# Changing a nanobody against a GNAT family acetyltransferase

The target is a GNAT family acetyltransferase from Paenibacillaceae.

Target sequence: MSWDVIYDKEKPCPCGVGTYREVYEMDDWNRTRENVTMSCLDCREKYVKKWFYKPDGEEYWRWVLKEVK

Starting nanobody, numbered sequentially along its chain: QVQLVESGGGSVQAGGSLRLSCAASGNTFNLYKMGWFRQAPGKEREGVAALRVDYGNTYYADSVKGRFTVSLDNAKNTVYLQMNSLKPEDTALYYCAAVQIIYDYHLDERIVYFYWGQGTQVTVSA

A model of the two together, with the target as the first chain:
């Protein structure tokens, strides 16, 4: 049993100064997992990953500002 | 869109052999992986064998290693499962599965599609 990397990209973070890394993996039996790492320290403090769902059941995520008291 | 059609299922005595086929048709561009799953009554579906289309790497469930062989005819987009030394516990509905990955480097995105065949029954008598 092993996990193959099928997508590995560094992308601009929300503030545009740094990056985050998105890694998508698949095992022998088509199970999947995603690992998203925010390297920009400022964005790590300010943003969280949030999942959204389209009417057809398709899912996606975005960086969303953390709620402030 | 990819269509998968299985064939080759049937009934056989324990110790016998069967060869399953799965033909892929339609937009088979960027097929990443093809393979076989099975589901017996009252059990969860399990992986049996899989093959990476690009490199030809193969993977097997422990229960079928040494008895089953997965192979691919790239020219026909057809994957095979040769099943030897069949046992009653191999009785199940066998499904072909395929994975297609479309990369869009301009949008820095990927889309993963999973396809399943209708299944073909394999019955192994004691």
């Amino acid at each position: 049993m092993s996990w193959d990397v099928i997508y590995d990209k560094e992308k601009p973070c929300p503030c545009g100064v740094g990056t985050y890394r998105e890694v998508y993996e698949m095992d022998d039996w088509n199970r999947t997992r995603e690992n998203v790492t925010m390297s920009c320290l400022d964005c790590r403090e300010k943003y969280v990953k949030k999942w959204f769902y389209k009417p057809d059941g398709e899912e996606y995520w975005r960086w969303v500002l953390k709620e402030v008291k | 869109q990819v269509q998968l059609v299985e064939s080759g299922g049937g009934s056989v005595q324990a110790g016998g052999s069967l060869r399953l086929s799965c033909a892929a048709s339609g937009n088979t561009f960027n097929l990443y992986k093809m393979g076989w799953f099975r589901q017996a009554p009252g059990k969860e579906r399990e992986g049996v064998a899989a093959l990476r289309v690009d490199y030809g790497n193969t993977y097997y469930a422990d229960s079928v290693k040494g008895r089953f062989t997965v192979s691919l005819d790239n020219a026909k987009n057809t994957v095979y499962l040769q099943m030897n030394s069949l046992k009653p516990e191999d009785t199940a509905l066998y499904y072909c599965a395929a994975v297609q990955i479309i990369y869009d480097y301009h949008l820095d995105e990927r889309i993963v599609y999973f396809y399943w065949g209708q299944g073909t029954q394999v019955t192994v008598s004691a």

Every structure and binding outcome here comes from prediction rather than measurement.

## Round 1: Y to P at position 32, R to K at positions 52 and 110

In the binder's CDR1, Y32 hydrogen-bonds to target D4 and rests against target I6. R52 in CDR2 forms a salt bridge with target D4, while R110 in CDR3 pairs with target E22 and lies against target Y7 and Y24.

The variant is predicted to bind far more weakly, with no reliable pose. Proline may distort CDR1, but the three effects cannot be separated. The starting design remains the running best.

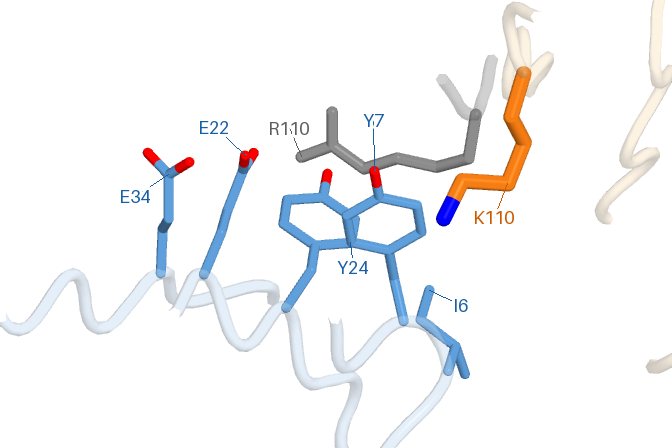
R to K at position 110, overlaid on the earlier pose, with the old side chain gray, the new one orange and target Y7, E22 and Y24 blue. In every panel, a dashed line is a polar contact in that particular model; a bond that most other predictions lack is treated as absent in the text.

## Round 2: Y to F at position 32, R to K at position 52

Binder Y32 and R52 both reach target D4, one through a hydroxyl and the other through a positive charge.

Predicted binding is about the same, and neither change is kept. F32 still touches target I6, and K52 preserves the salt bridge. Elsewhere, one salt bridge appears as hydrogen bonds are lost. The Y32 hydroxyl seems dispensable.

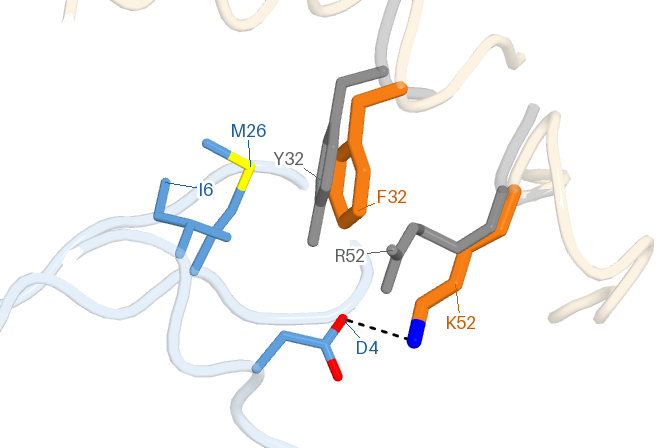
Y to F at position 32 and R to K at position 52, near target D4 and I6.

## Round 3: Y to F at position 59, Y to P at position 103

Y59 in CDR2 leans on target D28. Y103 in CDR3 touches target Y7 and hydrogen-bonds to the backbone of target I6.

This pair is predicted to bind more weakly and is dropped. F59 still meets target D28, but P103 makes no lasting contact, so the proline is the likelier cause.

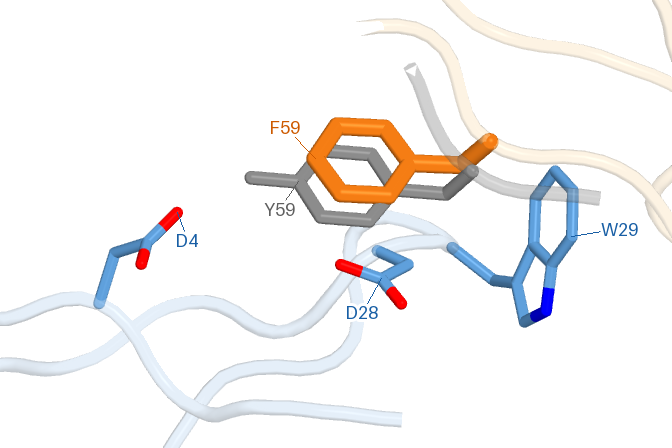
Y to F at position 59, near target D28 and W29.

## Round 4: R to Y at position 52, V to Y at position 112

Binder R52 pairs with target D4, and V112 in CDR3 sits against target Y24.

The design is predicted to bind far more weakly and is discarded. No dependable pose emerges. A tyrosine may be too bulky at either site.

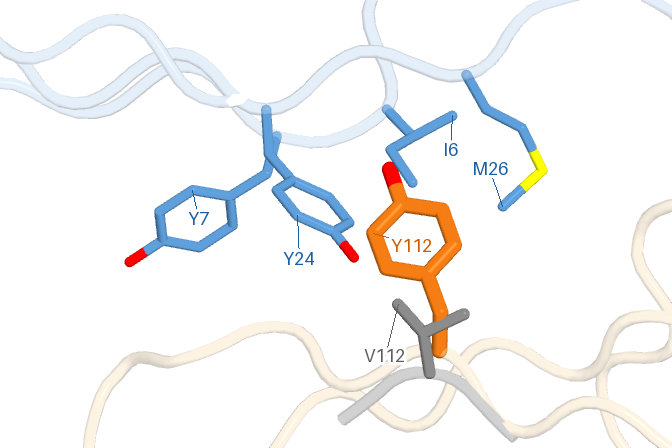
V to Y at position 112, overlaid on the earlier pose near target I6 and Y24.

## Round 5: A to H at position 97, V to L at position 99

At the base of CDR3, A97 grazes target N30 and V99 contacts target M26.

With both enlarged, the nanobody is predicted to bind far more weakly, so the running best stands. The variant cannot be placed confidently, perhaps because the loop's base has little spare room.

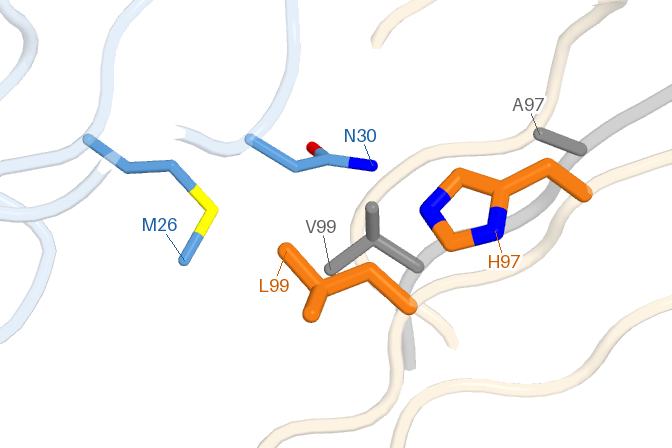
A to H at position 97 and V to L at position 99, near target M26 and N30.

## Round 6: A to N at position 50, A to L at position 97, Y to G at position 103

A50 in CDR2 lies against target W29. Binder A97 brushes target N30, and Y103 engages target I6 and Y7.

This variant is predicted to bind far more weakly and is set aside. Its pose is uncertain. Crowding at the former alanines or extra flexibility from glycine could be responsible.

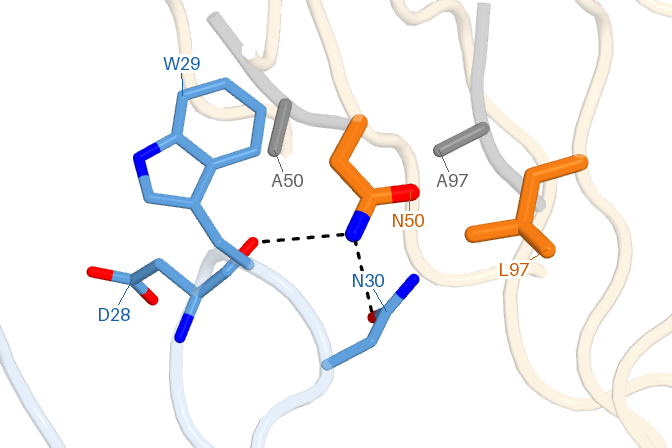
A to N at position 50 and A to L at position 97, near target W29 and N30.

## Round 7: Y to T at position 105, D to M at position 108, V to H at position 112

Within CDR3, Y105 has no stable partner and V112 meets target Y24. D108 touches target K9 and makes backbone hydrogen bonds to target Y7 and K11.

The combination is predicted to bind far more weakly and is not kept. No trustworthy pose shows why, though removing an acid beside two target lysines may contribute.

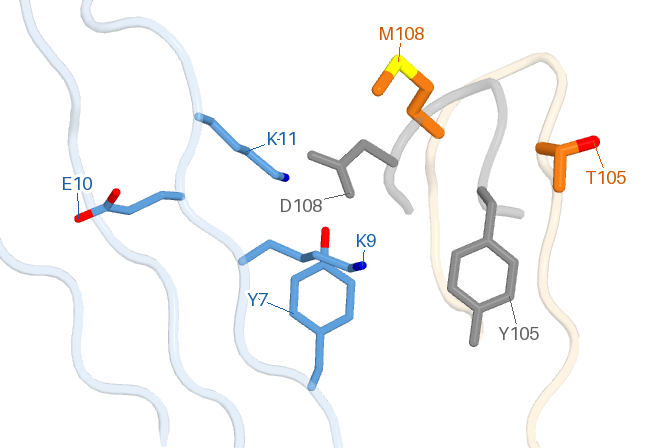
D to M at position 108 and Y to T at position 105, overlaid on the earlier pose near target Y7, K9 and K11.

## Round 8: Y to L at position 103, R to Y at position 110

Binder Y103 and R110 both touch target Y7, and the arginine also pairs with target E22.

The result is predicted to bind more weakly, leaving the running best in place. Its contacts cannot be assigned reliably, but tyrosine cannot supply arginine's charge.

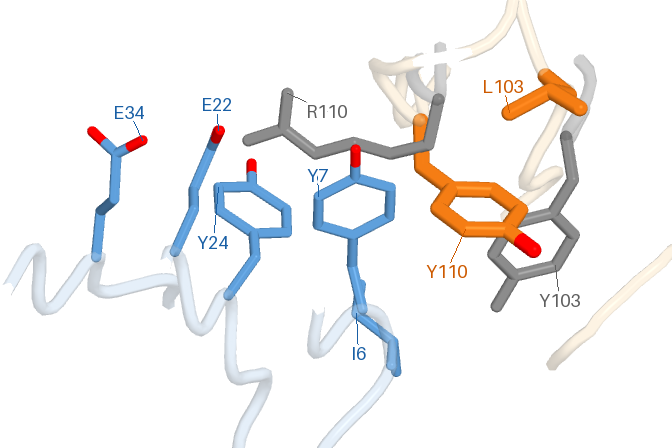
Y to L at position 103 and R to Y at position 110, overlaid on the earlier pose near target Y7 and E22.

## Round 9: F to S at position 29, D to R at position 54, R to P at position 110

F29 in CDR1 and D54 in CDR2 make no consistent contact, whereas R110 meets target Y7, E22 and Y24.

Predicted binding is essentially unchanged, and the starting design stays. P110 loses the salt bridge but touches both target tyrosines, suggesting that this position can manage without a charge.

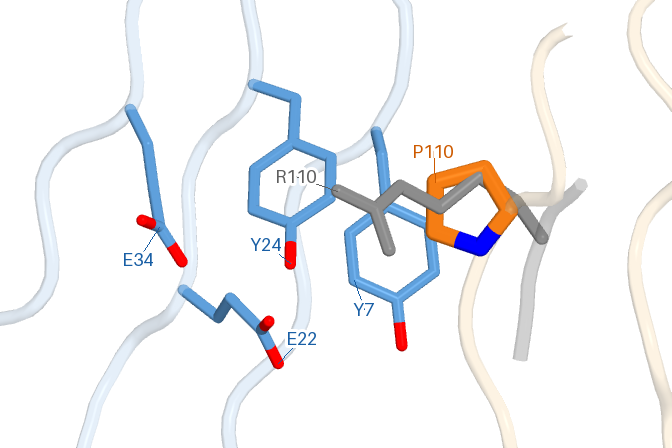
R to P at position 110, near target Y7, E22 and Y24.

## Round 10: E to R at position 109, R to P at position 110

Binder E109 only skims target Y7, next to R110 and its salt bridge with target E22.

This variant is predicted to bind more tightly and becomes the running best. R109 and P110 both rest on target Y7, although Y103 loses its hydrogen bond and D108 its packing against target K9. Since the proline brings no gain with its round 9 companions, the charge reversal at 109 probably helps, perhaps by removing an acid near target E22.

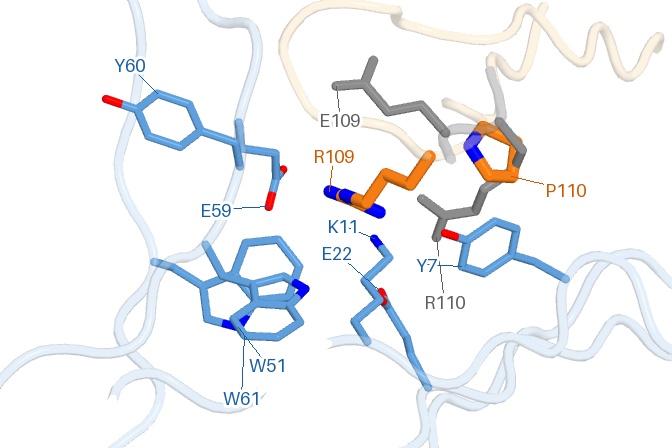
E to R at position 109 and R to P at position 110, near target Y7, E22 and W61.

## Round 11: L to Y at position 107, V to L at position 112

In CDR3, L107 contacts target Y60 and V112 contacts target Y24.

The design is predicted to bind about as tightly as the running best and is not adopted. Y107 touches target K54 as well as Y60, L112 shifts to target I6, and binder D104 pairs with target K54. These extra contacts bring no evident benefit.

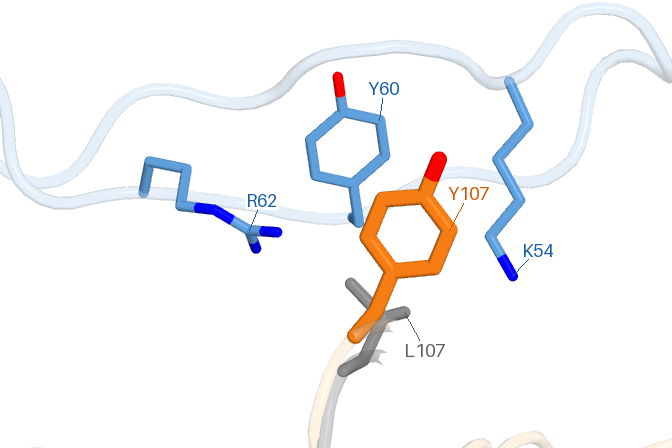
L to Y at position 107, near target K54, Y60 and R62.

## Round 12: P to Y at position 110, Y to I at position 113, F to Y at position 114

Toward the end of CDR3, P110 sits on target Y7, Y113 grazes target E58, and F114 covers target M26 and N30.

The trio is predicted to bind more weakly and is dropped. Y110 still meets target Y7, while I113 has no regular partner. Y114 hydrogen-bonds to the backbone of target N30 but leaves M26, possibly a poor trade for nonpolar contact.

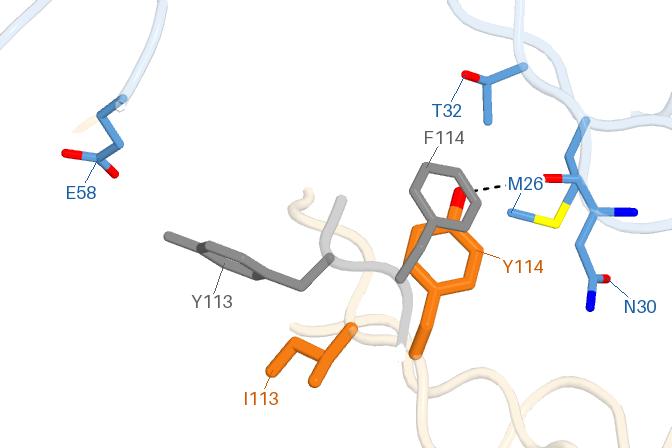
Y to I at position 113 and F to Y at position 114, near target M26, N30 and E58.

## Round 13: R to P at position 109, P to A at position 110, I to G at position 111

Binder R109 and P110 lie against target Y7, and I111 has no persistent contact.

Rewritten this way, the nanobody is predicted to bind far more weakly, so the running best holds. There is no convincing pose. Moving the proline and adding glycine may reshape the loop, on top of losing the arginine.

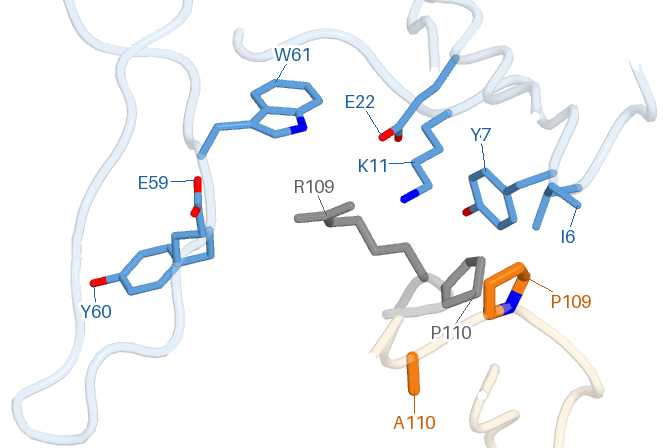
R to P at position 109 and P to A at position 110, overlaid on the earlier pose near target Y7, E22 and W61.

## Round 14: R to E at position 109, P to D at position 110

Acids replace the same two binder residues that rest on target Y7.

The variant is predicted to bind far more weakly and is rejected. With its placement uncertain, repulsion from target E22 is only a plausible explanation.

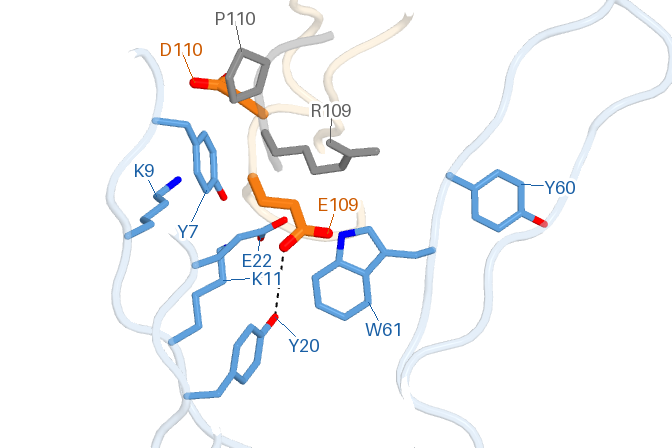
R to E at position 109 and P to D at position 110, near target Y7, K11 and E22.

## Round 15: Y to S at position 59, Y to F at position 103, H to D at position 106

Binder Y59 leans on target D28. In the running best, neither Y103 nor H106 holds a steady contact.

Together the changes give a design predicted to bind more tightly, and all three carry forward. S59 adds a hydrogen bond to target D28, F103 brushes target Y7, and D106 just reaches target R62. A small hydroxyl beside an acid and an acid near an arginine both make chemical sense, but neither is tested alone.

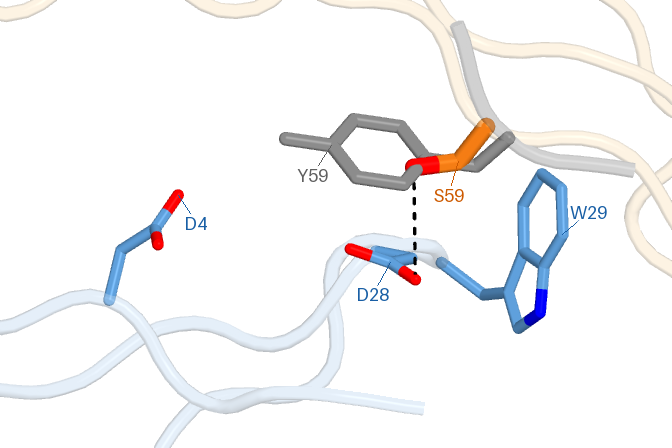
Y to S at position 59, near target D28 and W29.

## Round 16: F to Y at position 103, R to E at position 109, P to R at position 110

These changes restore three starting residues. F103 grazes target Y7, and P110 rests on it. R109 now pairs with target E22, lies against target W61 and hydrogen-bonds to its backbone, despite the like charge of target K11 nearby.

The reversion is predicted to bind more weakly and is not kept. Y103 regains its bond to target I6, and R110 touches target Y7 and Y24, but E109 only skims target Y7. Losing the R109 network is the likely cost.

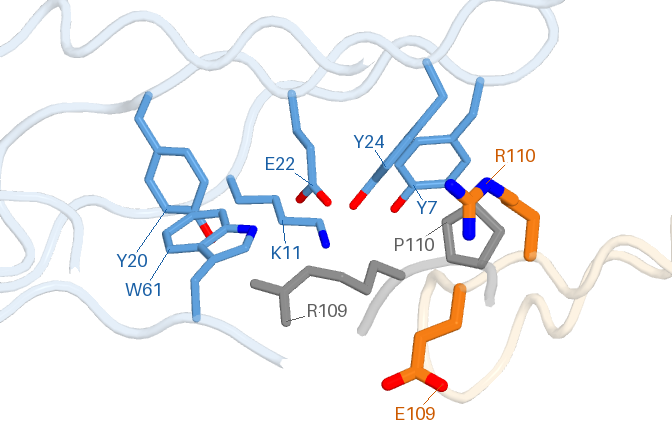
R to E at position 109 and P to R at position 110, near target Y7, E22, Y24 and W61.

## Round 17: F to S at position 29, R to G at position 52, I to L at position 101

Binder F29 has no stable partner, R52 pairs with target D4, and I101 in CDR3 touches target I6.

Predicted to bind more tightly, this variant becomes the running best. S29 and G52 make no lasting contact, L101 stays on target I6, and binder D106 gains a salt bridge with target R62. The loops may settle differently, but contacts at the changed sites do not explain the gain.

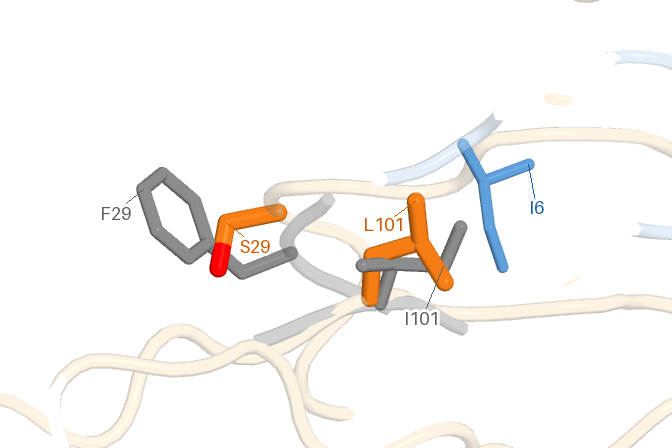
I to L at position 101 and F to S at position 29, with target I6.

## Round 18: D to E at position 106, R to S at position 109, F to L at position 114

Binder D106 pairs with target R62, R109 engages target Y7, E22, Y24 and W61, and F114 covers target M26 and N30.

The design is predicted to bind far more weakly and is discarded. E106 loses the salt bridge, S109 retains only target Y24, and L114 only target N30. Any of these losses could contribute.

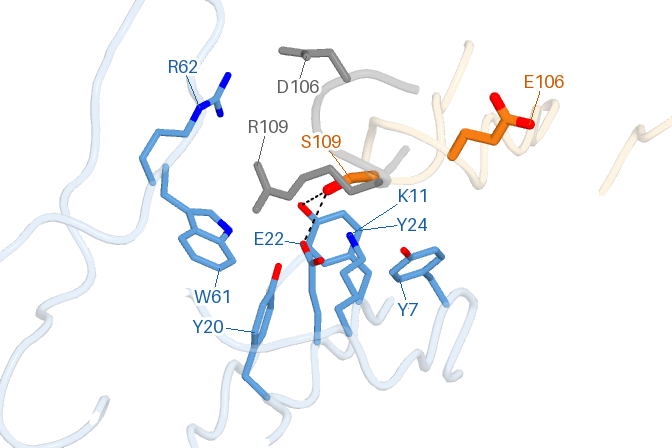
R to S at position 109 and D to E at position 106, near target E22, Y24, W61 and R62.

## The resulting design

The best design overall comes from round 17: QVQLVESGGGSVQAGGSLRLSCAASGNTSNLYKMGWFRQAPGKEREGVAALGVDYGNTSYADSVKGRFTVSLDNAKNTVYLQMNSLKPEDTALYYCAAVQLIFDYDLDRPIVYFYWGQGTQVTVSA

It differs from the start by S29, G52, S59, L101, F103, D106, R109 and P110. It is predicted to bind far more tightly than the starting nanobody, with moderate confidence in the modelled interface.

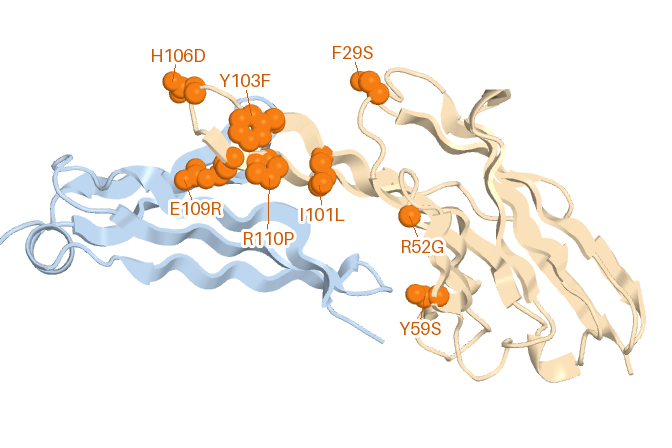
The final complex, with the target pale blue, the binder pale orange and the side chains that differ from the start as orange spheres.

## What this target wants from a binder

The predictions favor an interface carried largely by CDR3. The clearest preference is for arginine at 109, whose long side chain reaches target E22 among target Y7, Y24 and W61, with proline beside it at 110. Aspartates at 104, 106 and 108 complement target K54, R62 and K9, respectively.

Nonpolar side chains supply much of the rest: Y32 and L101 meet target I6, V99 and F114 meet target M26, L107 meets target Y60, and framework F37 and CDR2 A50 meet target W29. Binder K33 and S59 add hydrogen bonds around target D28. The salt bridge from position 52 appears expendable.

The predictions disfavor acids at 109 and 110, larger residues at 50 and 97, aromatic rings at 112, proline at 32 or 103, and replacing D108 or F114. Each of these changes is tried only alongside others, so the individual cautions remain inferences.